The starting design is a nanobody (VHH) set against a mostly helical site on a leucine zipper domain-containing protein from Gammaproteobacteria. All structures and outcomes here are computed predictions, untested by experiment.

Target: MNSHKHARLTPMGRALLVSRVLEMGWTVVAASHAAGISCRTGYKWLARFKAEGPSGLLDRSSRPRRMPRAMSAEEQSNLELLRRQRWPLWRIAMRAGRGMGTVSRCMKRLGLSRLASLEP

Starting design: QVQLQESGGGLVQAGGSLRLSCKASGITSGSYIVTWYRQAPGKERELVALILILGSTATVDSVKGRFTISRDNVQNTVYLEMNNLKPEDTAVYYCNALSSIEGREYWGQGTQVTVSS

Numbering runs sequentially along each chain, without an antibody scheme, and residues belong to the binder unless marked as the target's. In CDR1, Ile33 rests on target Ala15, Leu16 and Ser19. In CDR2, Leu52 meets target Ala15 and Phe49, while the backbone of Ile53 and Leu54 hydrogen-bonds to target Glu23. CDR3 covers target Met12, Leu16, Arg20 and Met24. Each mutant is built from and compared with the reference, the best design so far.

## Mutant 1: S56T + I101M

Ser56 touches target Pro54, and Ile101 contacts target Arg20 and Met24. Assuming the binder acquires these changes, the complex is predicted to be about as stable as before, so the reference stays. In a shifted pose, Thr56 hydrogen-bonds to target Glu23 while Met101 loses steady contact. Gain and loss may cancel.

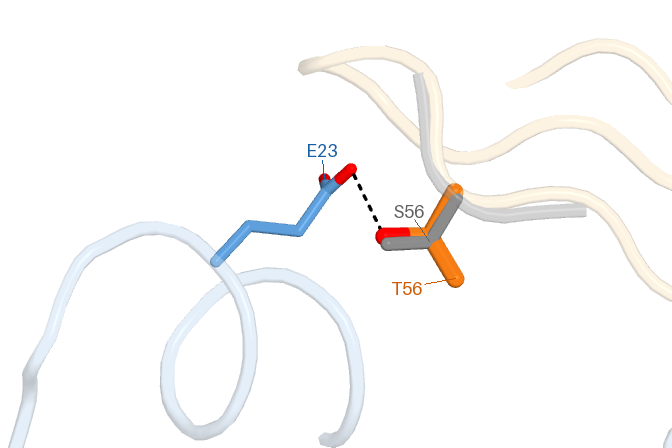
S56T beside target Glu23, with the old side chain gray, the new one orange and target residues blue. Here and below, any dashes link polar atoms that lie close in one sampled model; the description keeps to bonds found in a majority of the models.

## Mutant 2: I33S + S56V

Ile33 lies against target Ala15, Leu16 and Ser19, and Ser56 against target Pro54. If these changes go ahead, the reference is expected to remain by far the better binder. The mutant cannot be placed reliably, possibly because serine is too small and polar to replace isoleucine.

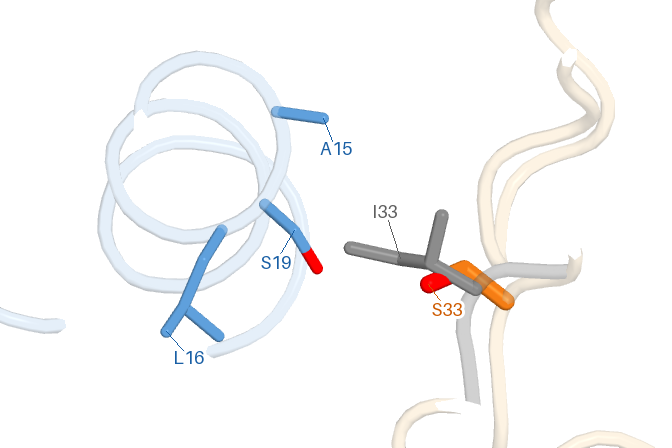
I33S with target Ala15, Leu16 and Ser19, laid onto the reference pose.

## Mutant 3: L52F + S100T

Leu52 touches target Ala15 and Phe49, while Ser100 contacts target Ser19, Arg20 and Met24. Once these changes are introduced, the modelled interaction strengthens, and this mutant becomes the reference. Phe52 also reaches target Ser19 and Glu23. Thr100 trades the hydrogen bond to target Ser19 for packing against target Leu16. Either larger side chain may help by filling space.

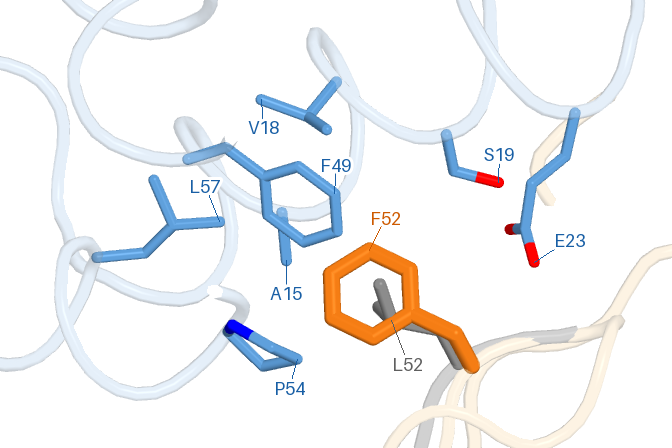
L52F among target Ala15, Ser19, Glu23 and Phe49.

## Mutant 4: L50W + G103P

Leu50 only grazes target Leu58, as Gly103 does target Leu16 and Arg20. Predicted binding after these changes is greatly reduced. Trp50 gains target Ala15, Pro54, Leu57 and Leu58, but Ile101 loses its backbone hydrogen bond to target Arg20. The bulky ring or the rigid proline may disturb the surrounding fit.

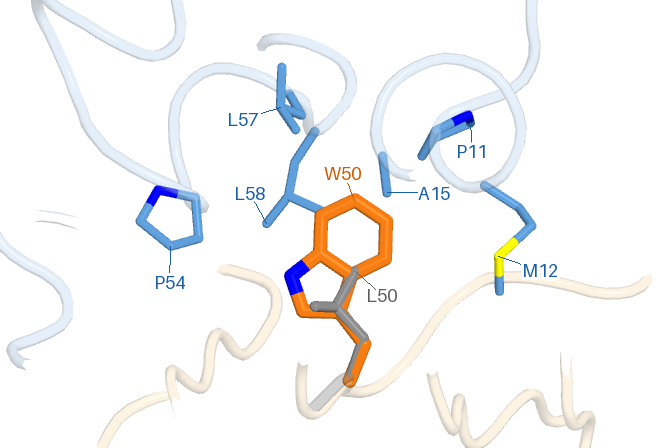
L50W near target Ala15, Pro54, Leu57 and Leu58.

## Mutant 5: L98P + T100S + I101L

Leu98 covers target Met12 and Leu16, Thr100 covers target Leu16 and Met24, and both Thr100 and Ile101 hydrogen-bond to target Arg20. The binder with these changes is a far weaker predicted hit than the reference. No dependable pose emerges. Proline may distort CDR3, and serine removes a methyl group available for packing.

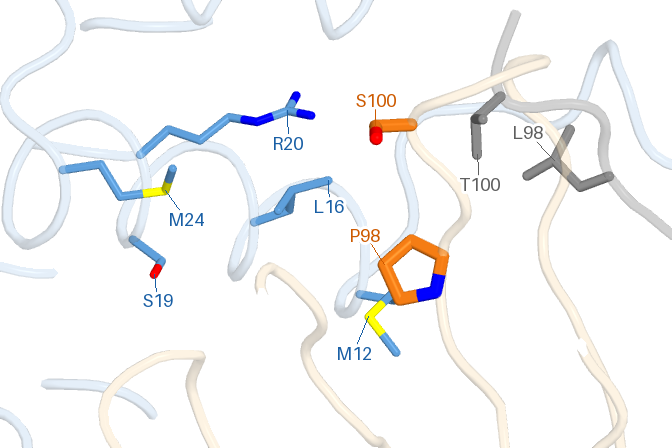
T100S and L98P with target Met12, Leu16, Arg20 and Met24.

## Mutant 6: L54Y + T100I

Leu54 contacts target Glu23, and Thr100 meets target Leu16, Arg20 and Met24. Incorporating this pair is predicted to reduce affinity sharply. The binder's placement becomes uncertain, so contacts cannot show which larger side chain is responsible.

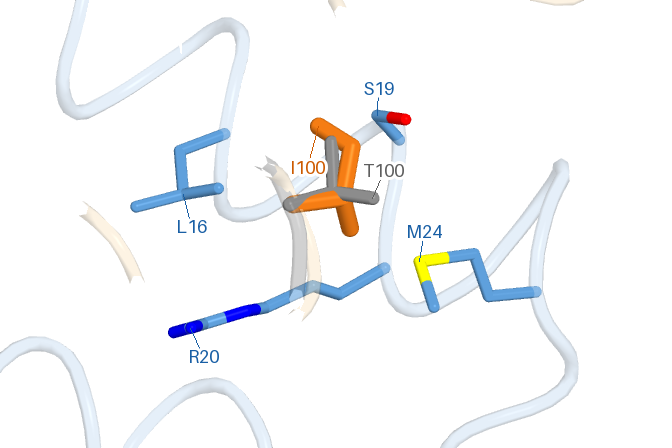
T100I with target Leu16, Arg20 and Met24, laid onto the reference pose.

## Mutant 7: F52L + I53E + I101L

Phe52 spans target Ala15, Ser19, Glu23 and Phe49, while Ile53 and Ile101 hydrogen-bond to target Glu23 and Arg20, respectively. With these changes, the complex is expected to be less stable. Leu52 keeps only target Phe49, and Leu101 exchanges its bond for contact with target Met24. Glu53 hardly meets target Glu23, plausibly because like charges repel.

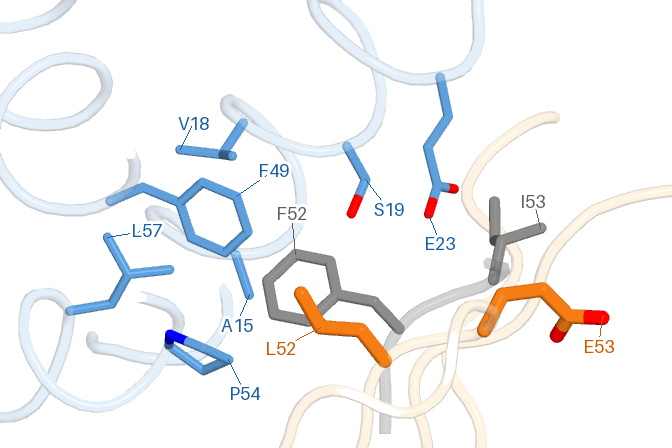
F52L and I53E near target Ala15, Ser19, Glu23 and Phe49.

## Mutant 8: L50Y + L54F

Leu50 brushes target Leu58, and Leu54 holds target Glu23. If both are replaced, the reference is predicted to bind far better. The mutant adopts a different pose, with Tyr50 on target Phe49 and Pro54, and Phe54 on target Leu16. The original arrangement may lack room for one or both rings.

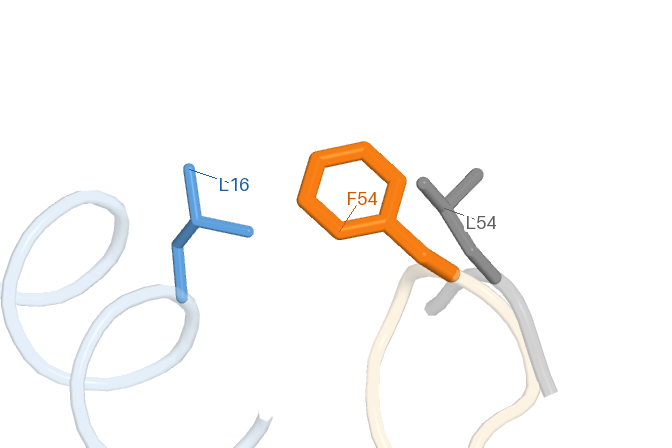
L54F beside target Leu16.

## Mutant 9: T35I + I53G + G103L

Thr35 touches target Met12, Ile53 holds target Glu23, and Gly103 skims target Leu16 and Arg20. Once these changes are made, the computed interaction weakens. The pose shifts, Gly53 nearly leaves target Glu23, and Thr100 loses target Leu16 and Arg20. Glycine may loosen CDR2, while Ile35 and Leu103 find no new partners.

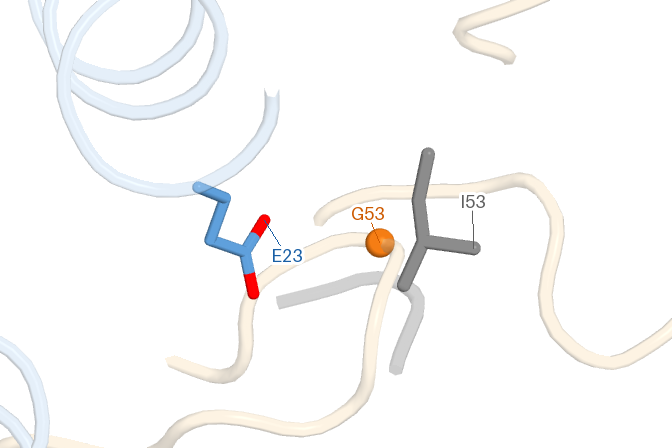
I53G beside target Glu23.

## Mutant 10: L54K + E102D

Leu54 contacts target Glu23, and Glu102 scarcely reaches target Arg20. Predicted binding after these changes is essentially unchanged, and neither is kept. Asp102 remains peripheral, and Lys54 preserves the packing and hydrogen bond to target Glu23. Because that bond uses the backbone, different side chains can plausibly support it.

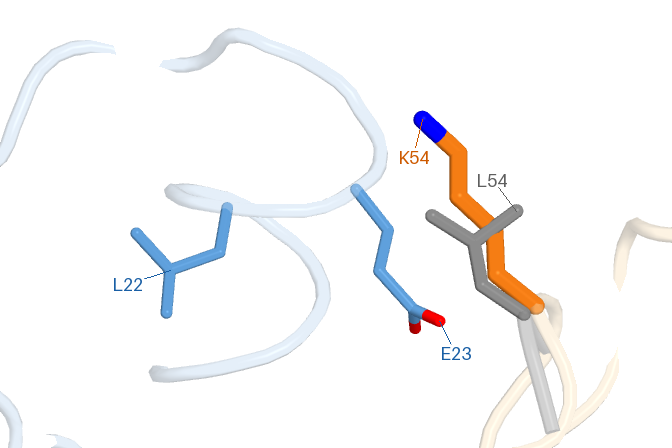
L54K near target Leu22 and Glu23.

## Mutant 11: E102V + G103T

Glu102 and Gly103 both sit at the fringe of target Arg20. This mutant is a much weaker predicted hit than the reference. Val102 has no steady contact, and Thr103 hydrogen-bonds to target Arg20 while Ile101 loses its own bond there. The new bond may displace a more useful one, or the lost negative charge may matter.

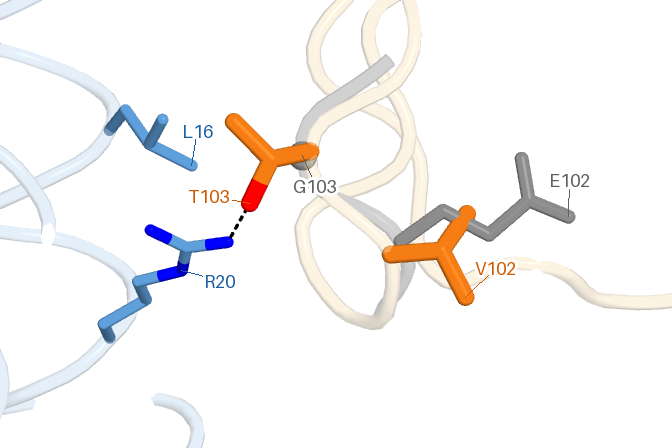
G103T and E102V near target Leu16 and Arg20.

## Mutant 12: S31L + L54R + T57F

Ser31 touches target Met24, Leu54 holds target Glu23, and Thr57 grazes target Pro54. Incorporating these changes is predicted to boost affinity, and all are carried into the new reference. The new residues keep the same partners, while Phe52 gains target Leu57 and Ala58 gains target Ser55. Leucine may suit the nonpolar methionine, and arginine the acidic glutamate, but no change is isolated.

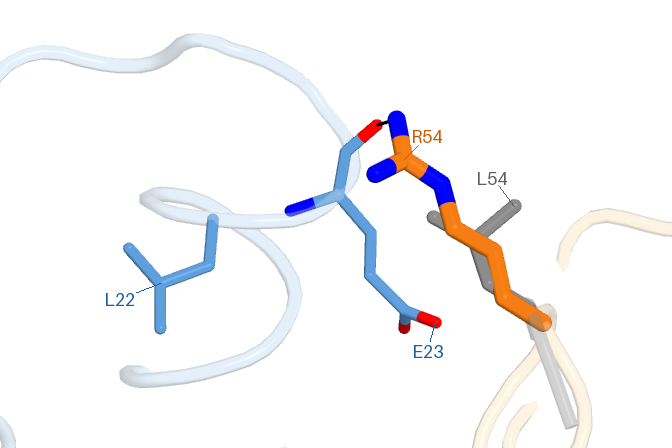
L54R near target Leu22 and Glu23.

## Mutant 13: F52L + R54L + T100L

Phe52 now lies among target Ala15, Val18, Ser19, Glu23, Phe49, Pro54 and Leu57. Arg54 holds target Glu23, and Thr100 meets target Leu16, Arg20 and Met24. Assuming all become leucine, the modelled complex will be far less stable. Leu54 and Leu100 add contacts, but Leu52 touches just target Ala15, Phe49 and Met94. Losing the ring's broad packing probably outweighs the additions.

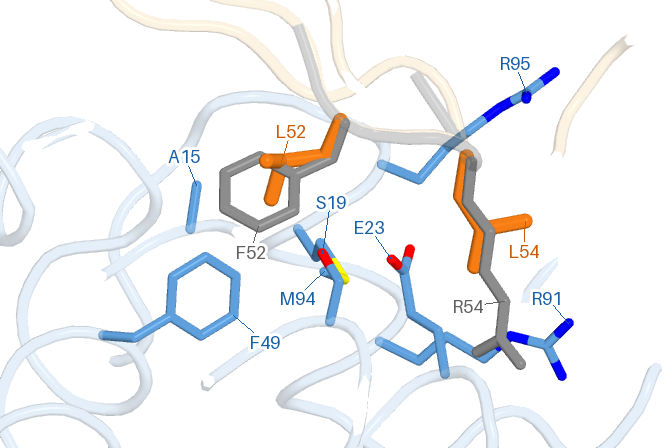
F52L and R54L with target Ala15, Glu23, Phe49, Arg91 and Met94.

## Mutant 14: R54W + A58E

Arg54 contacts target Glu23, and Ala58 nestles against target Pro54, Ser55 and Leu58. If these changes go ahead, the reference is expected to be much the better binder. The mutant has no trustworthy pose. Tryptophan may be too bulky, or charged glutamate may not fit alanine's largely nonpolar niche.

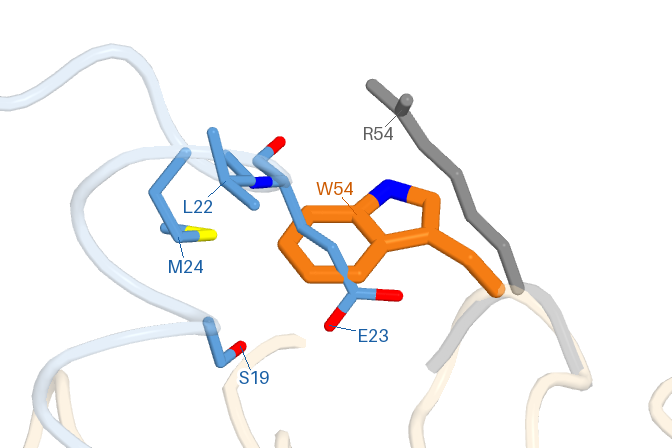
R54W with target Leu22, Glu23 and Met24, laid onto the reference pose.

## Mutant 15: L31V + I33L + F52Y

Leu31 touches target Met24, Ile33 touches target Ala15 and Ser19, and Phe52 fills the patch around target Phe49. Once these changes are introduced, the predicted interaction weakens. Val31 loses contact, and Leu33 swaps target Ser19 for Leu16. Target Glu23 gains a hydrogen bond from Tyr52 and a salt bridge with Arg54, but loses its bonds to the CDR2 backbone. The added hydroxyl may drive this shift.

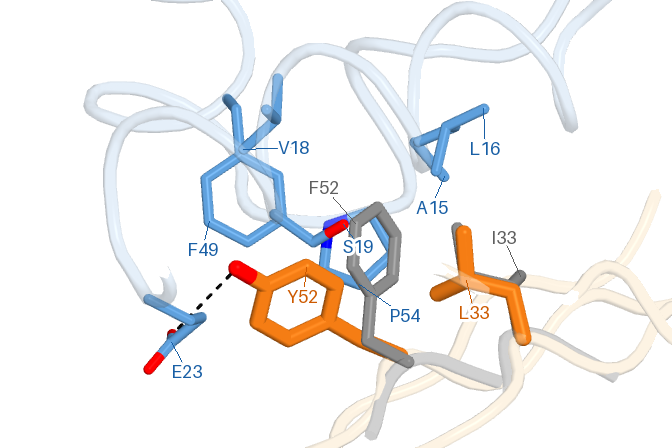
F52Y and I33L near target Ala15, Leu16, Glu23 and Phe49.

## Mutant 16: F52G + S56Y + G103A

Phe52 covers the patch around target Phe49, Ser56 touches target Pro54, and Gly103 skims target Leu16 and Arg20. Computed binding after these changes is reduced. Gly52 makes almost no contact, and Ala103 stays peripheral. Tyr56 takes over much of the vacated patch and reaches target Met94, but the pose shifts and the compensation seems incomplete.

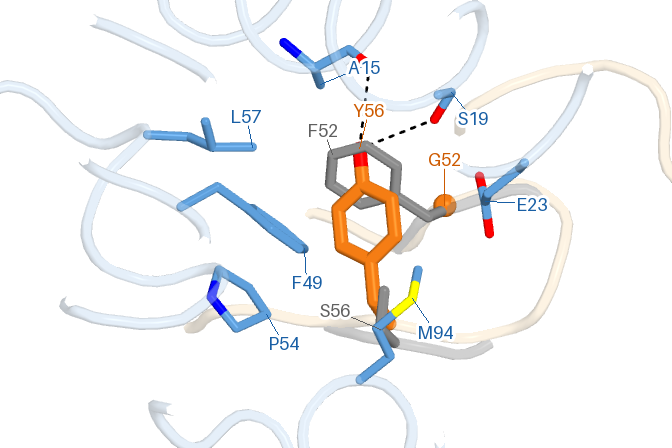
S56Y and F52G among target Ala15, Ser19, Phe49 and Met94.

## Mutant 17: R54S + L98H + T100D

Arg54 holds target Glu23, while Leu98 and Thr100 together cover target Met12, Leu16, Arg20 and Met24. The resulting binder is a far weaker predicted hit. His98 keeps its partners in a shifted pose, but Ser54 nearly disengages and Asp100 has no steady contact. Burying aspartate against nonpolar side chains is probably costly.

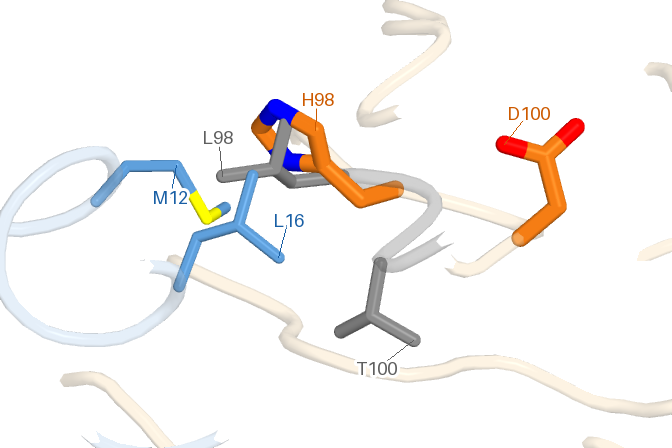
T100D and L98H near target Met12 and Leu16.

## Mutant 18: F52A + F57M

Phe52 packs broadly around target Phe49, whereas Phe57 only brushes target Pro54. Incorporating these changes is expected to reduce affinity greatly. No reliable placement is found. Losing the ring at 52 is the likelier cause, given how much it covers.

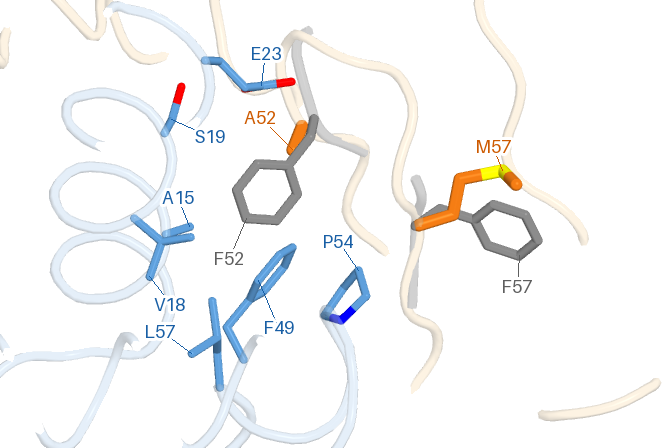
F52A and F57M with target Ala15, Phe49 and Pro54, laid onto the reference pose.

## Mutant 19: I33L + S56W

Ile33 touches target Ala15 and Ser19, and Ser56 touches target Pro54. Assuming the binder acquires these changes, the complex is predicted to be more stable, making this the reference. Leu33 adds target Leu16, and Trp56 spans target Leu22, Glu23, Phe49, Trp90 and Met94. This wider nonpolar contact probably outweighs any repulsion from Arg54 now lying near target Arg91.

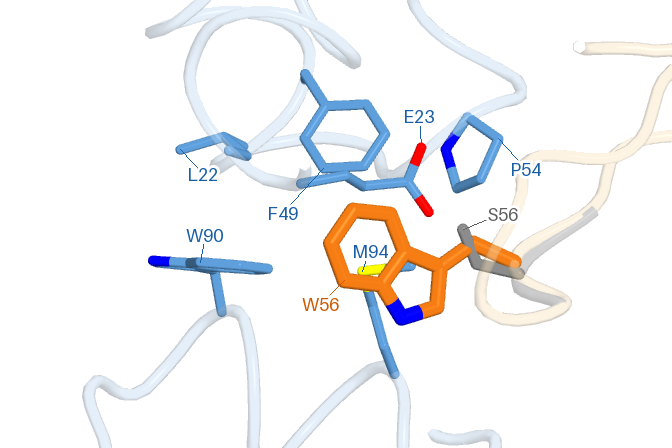
S56W among target Leu22, Glu23, Phe49, Trp90 and Met94.

## What this target wants

The best design overall is mutant 19, predicted to bind far better than the start. It carries S31L + I33L + L52F + L54R + S56W + T57F + S100T.

Final design: QVQLQESGGGLVQAGGSLRLSCKASGITSGLYLVTWYRQAPGKERELVALIFIRGWFATVDSVKGRFTISRDNVQNTVYLEMNNLKPEDTAVYYCNALSTIEGREYWGQGTQVTVSS

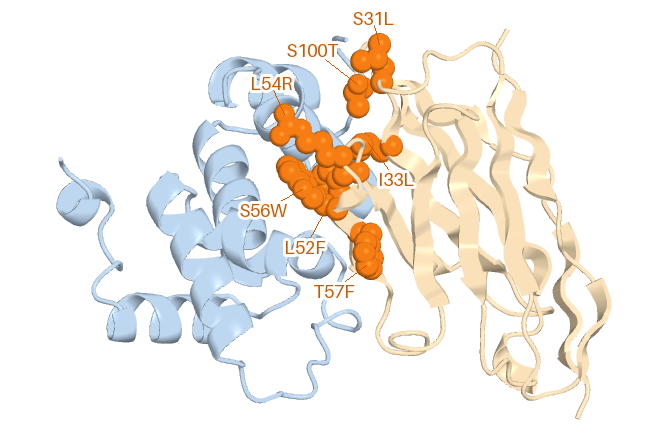
The final complex, with the target pale blue, the binder pale orange and side chains that differ from the start as orange spheres.

The predictions favor an interface centered on CDR2, with phenylalanine at 52 against the patch around target Phe49 and tryptophan at 56 extending toward target Trp90 and Met94. They favor keeping the backbone of 53 and 54 hydrogen-bonded to target Glu23, with isoleucine at 53 and arginine, lysine or leucine at 54.

Around this core, they favor leucine or isoleucine at 33, small alanine at 58 and leucine at 98, all facing largely nonpolar surface. Threonine suits 100, where it packs against target Leu16 and Met24 while the backbone of 100 and 101 holds target Arg20.

The predictions disfavor mutants that shrink Phe52 or give it a hydroxyl, put aromatic rings at 50 or 54, put acidic residues at 53, 58 or 100, or replace Gly103. Since every mutant combines changes, each of these preferences is an inference.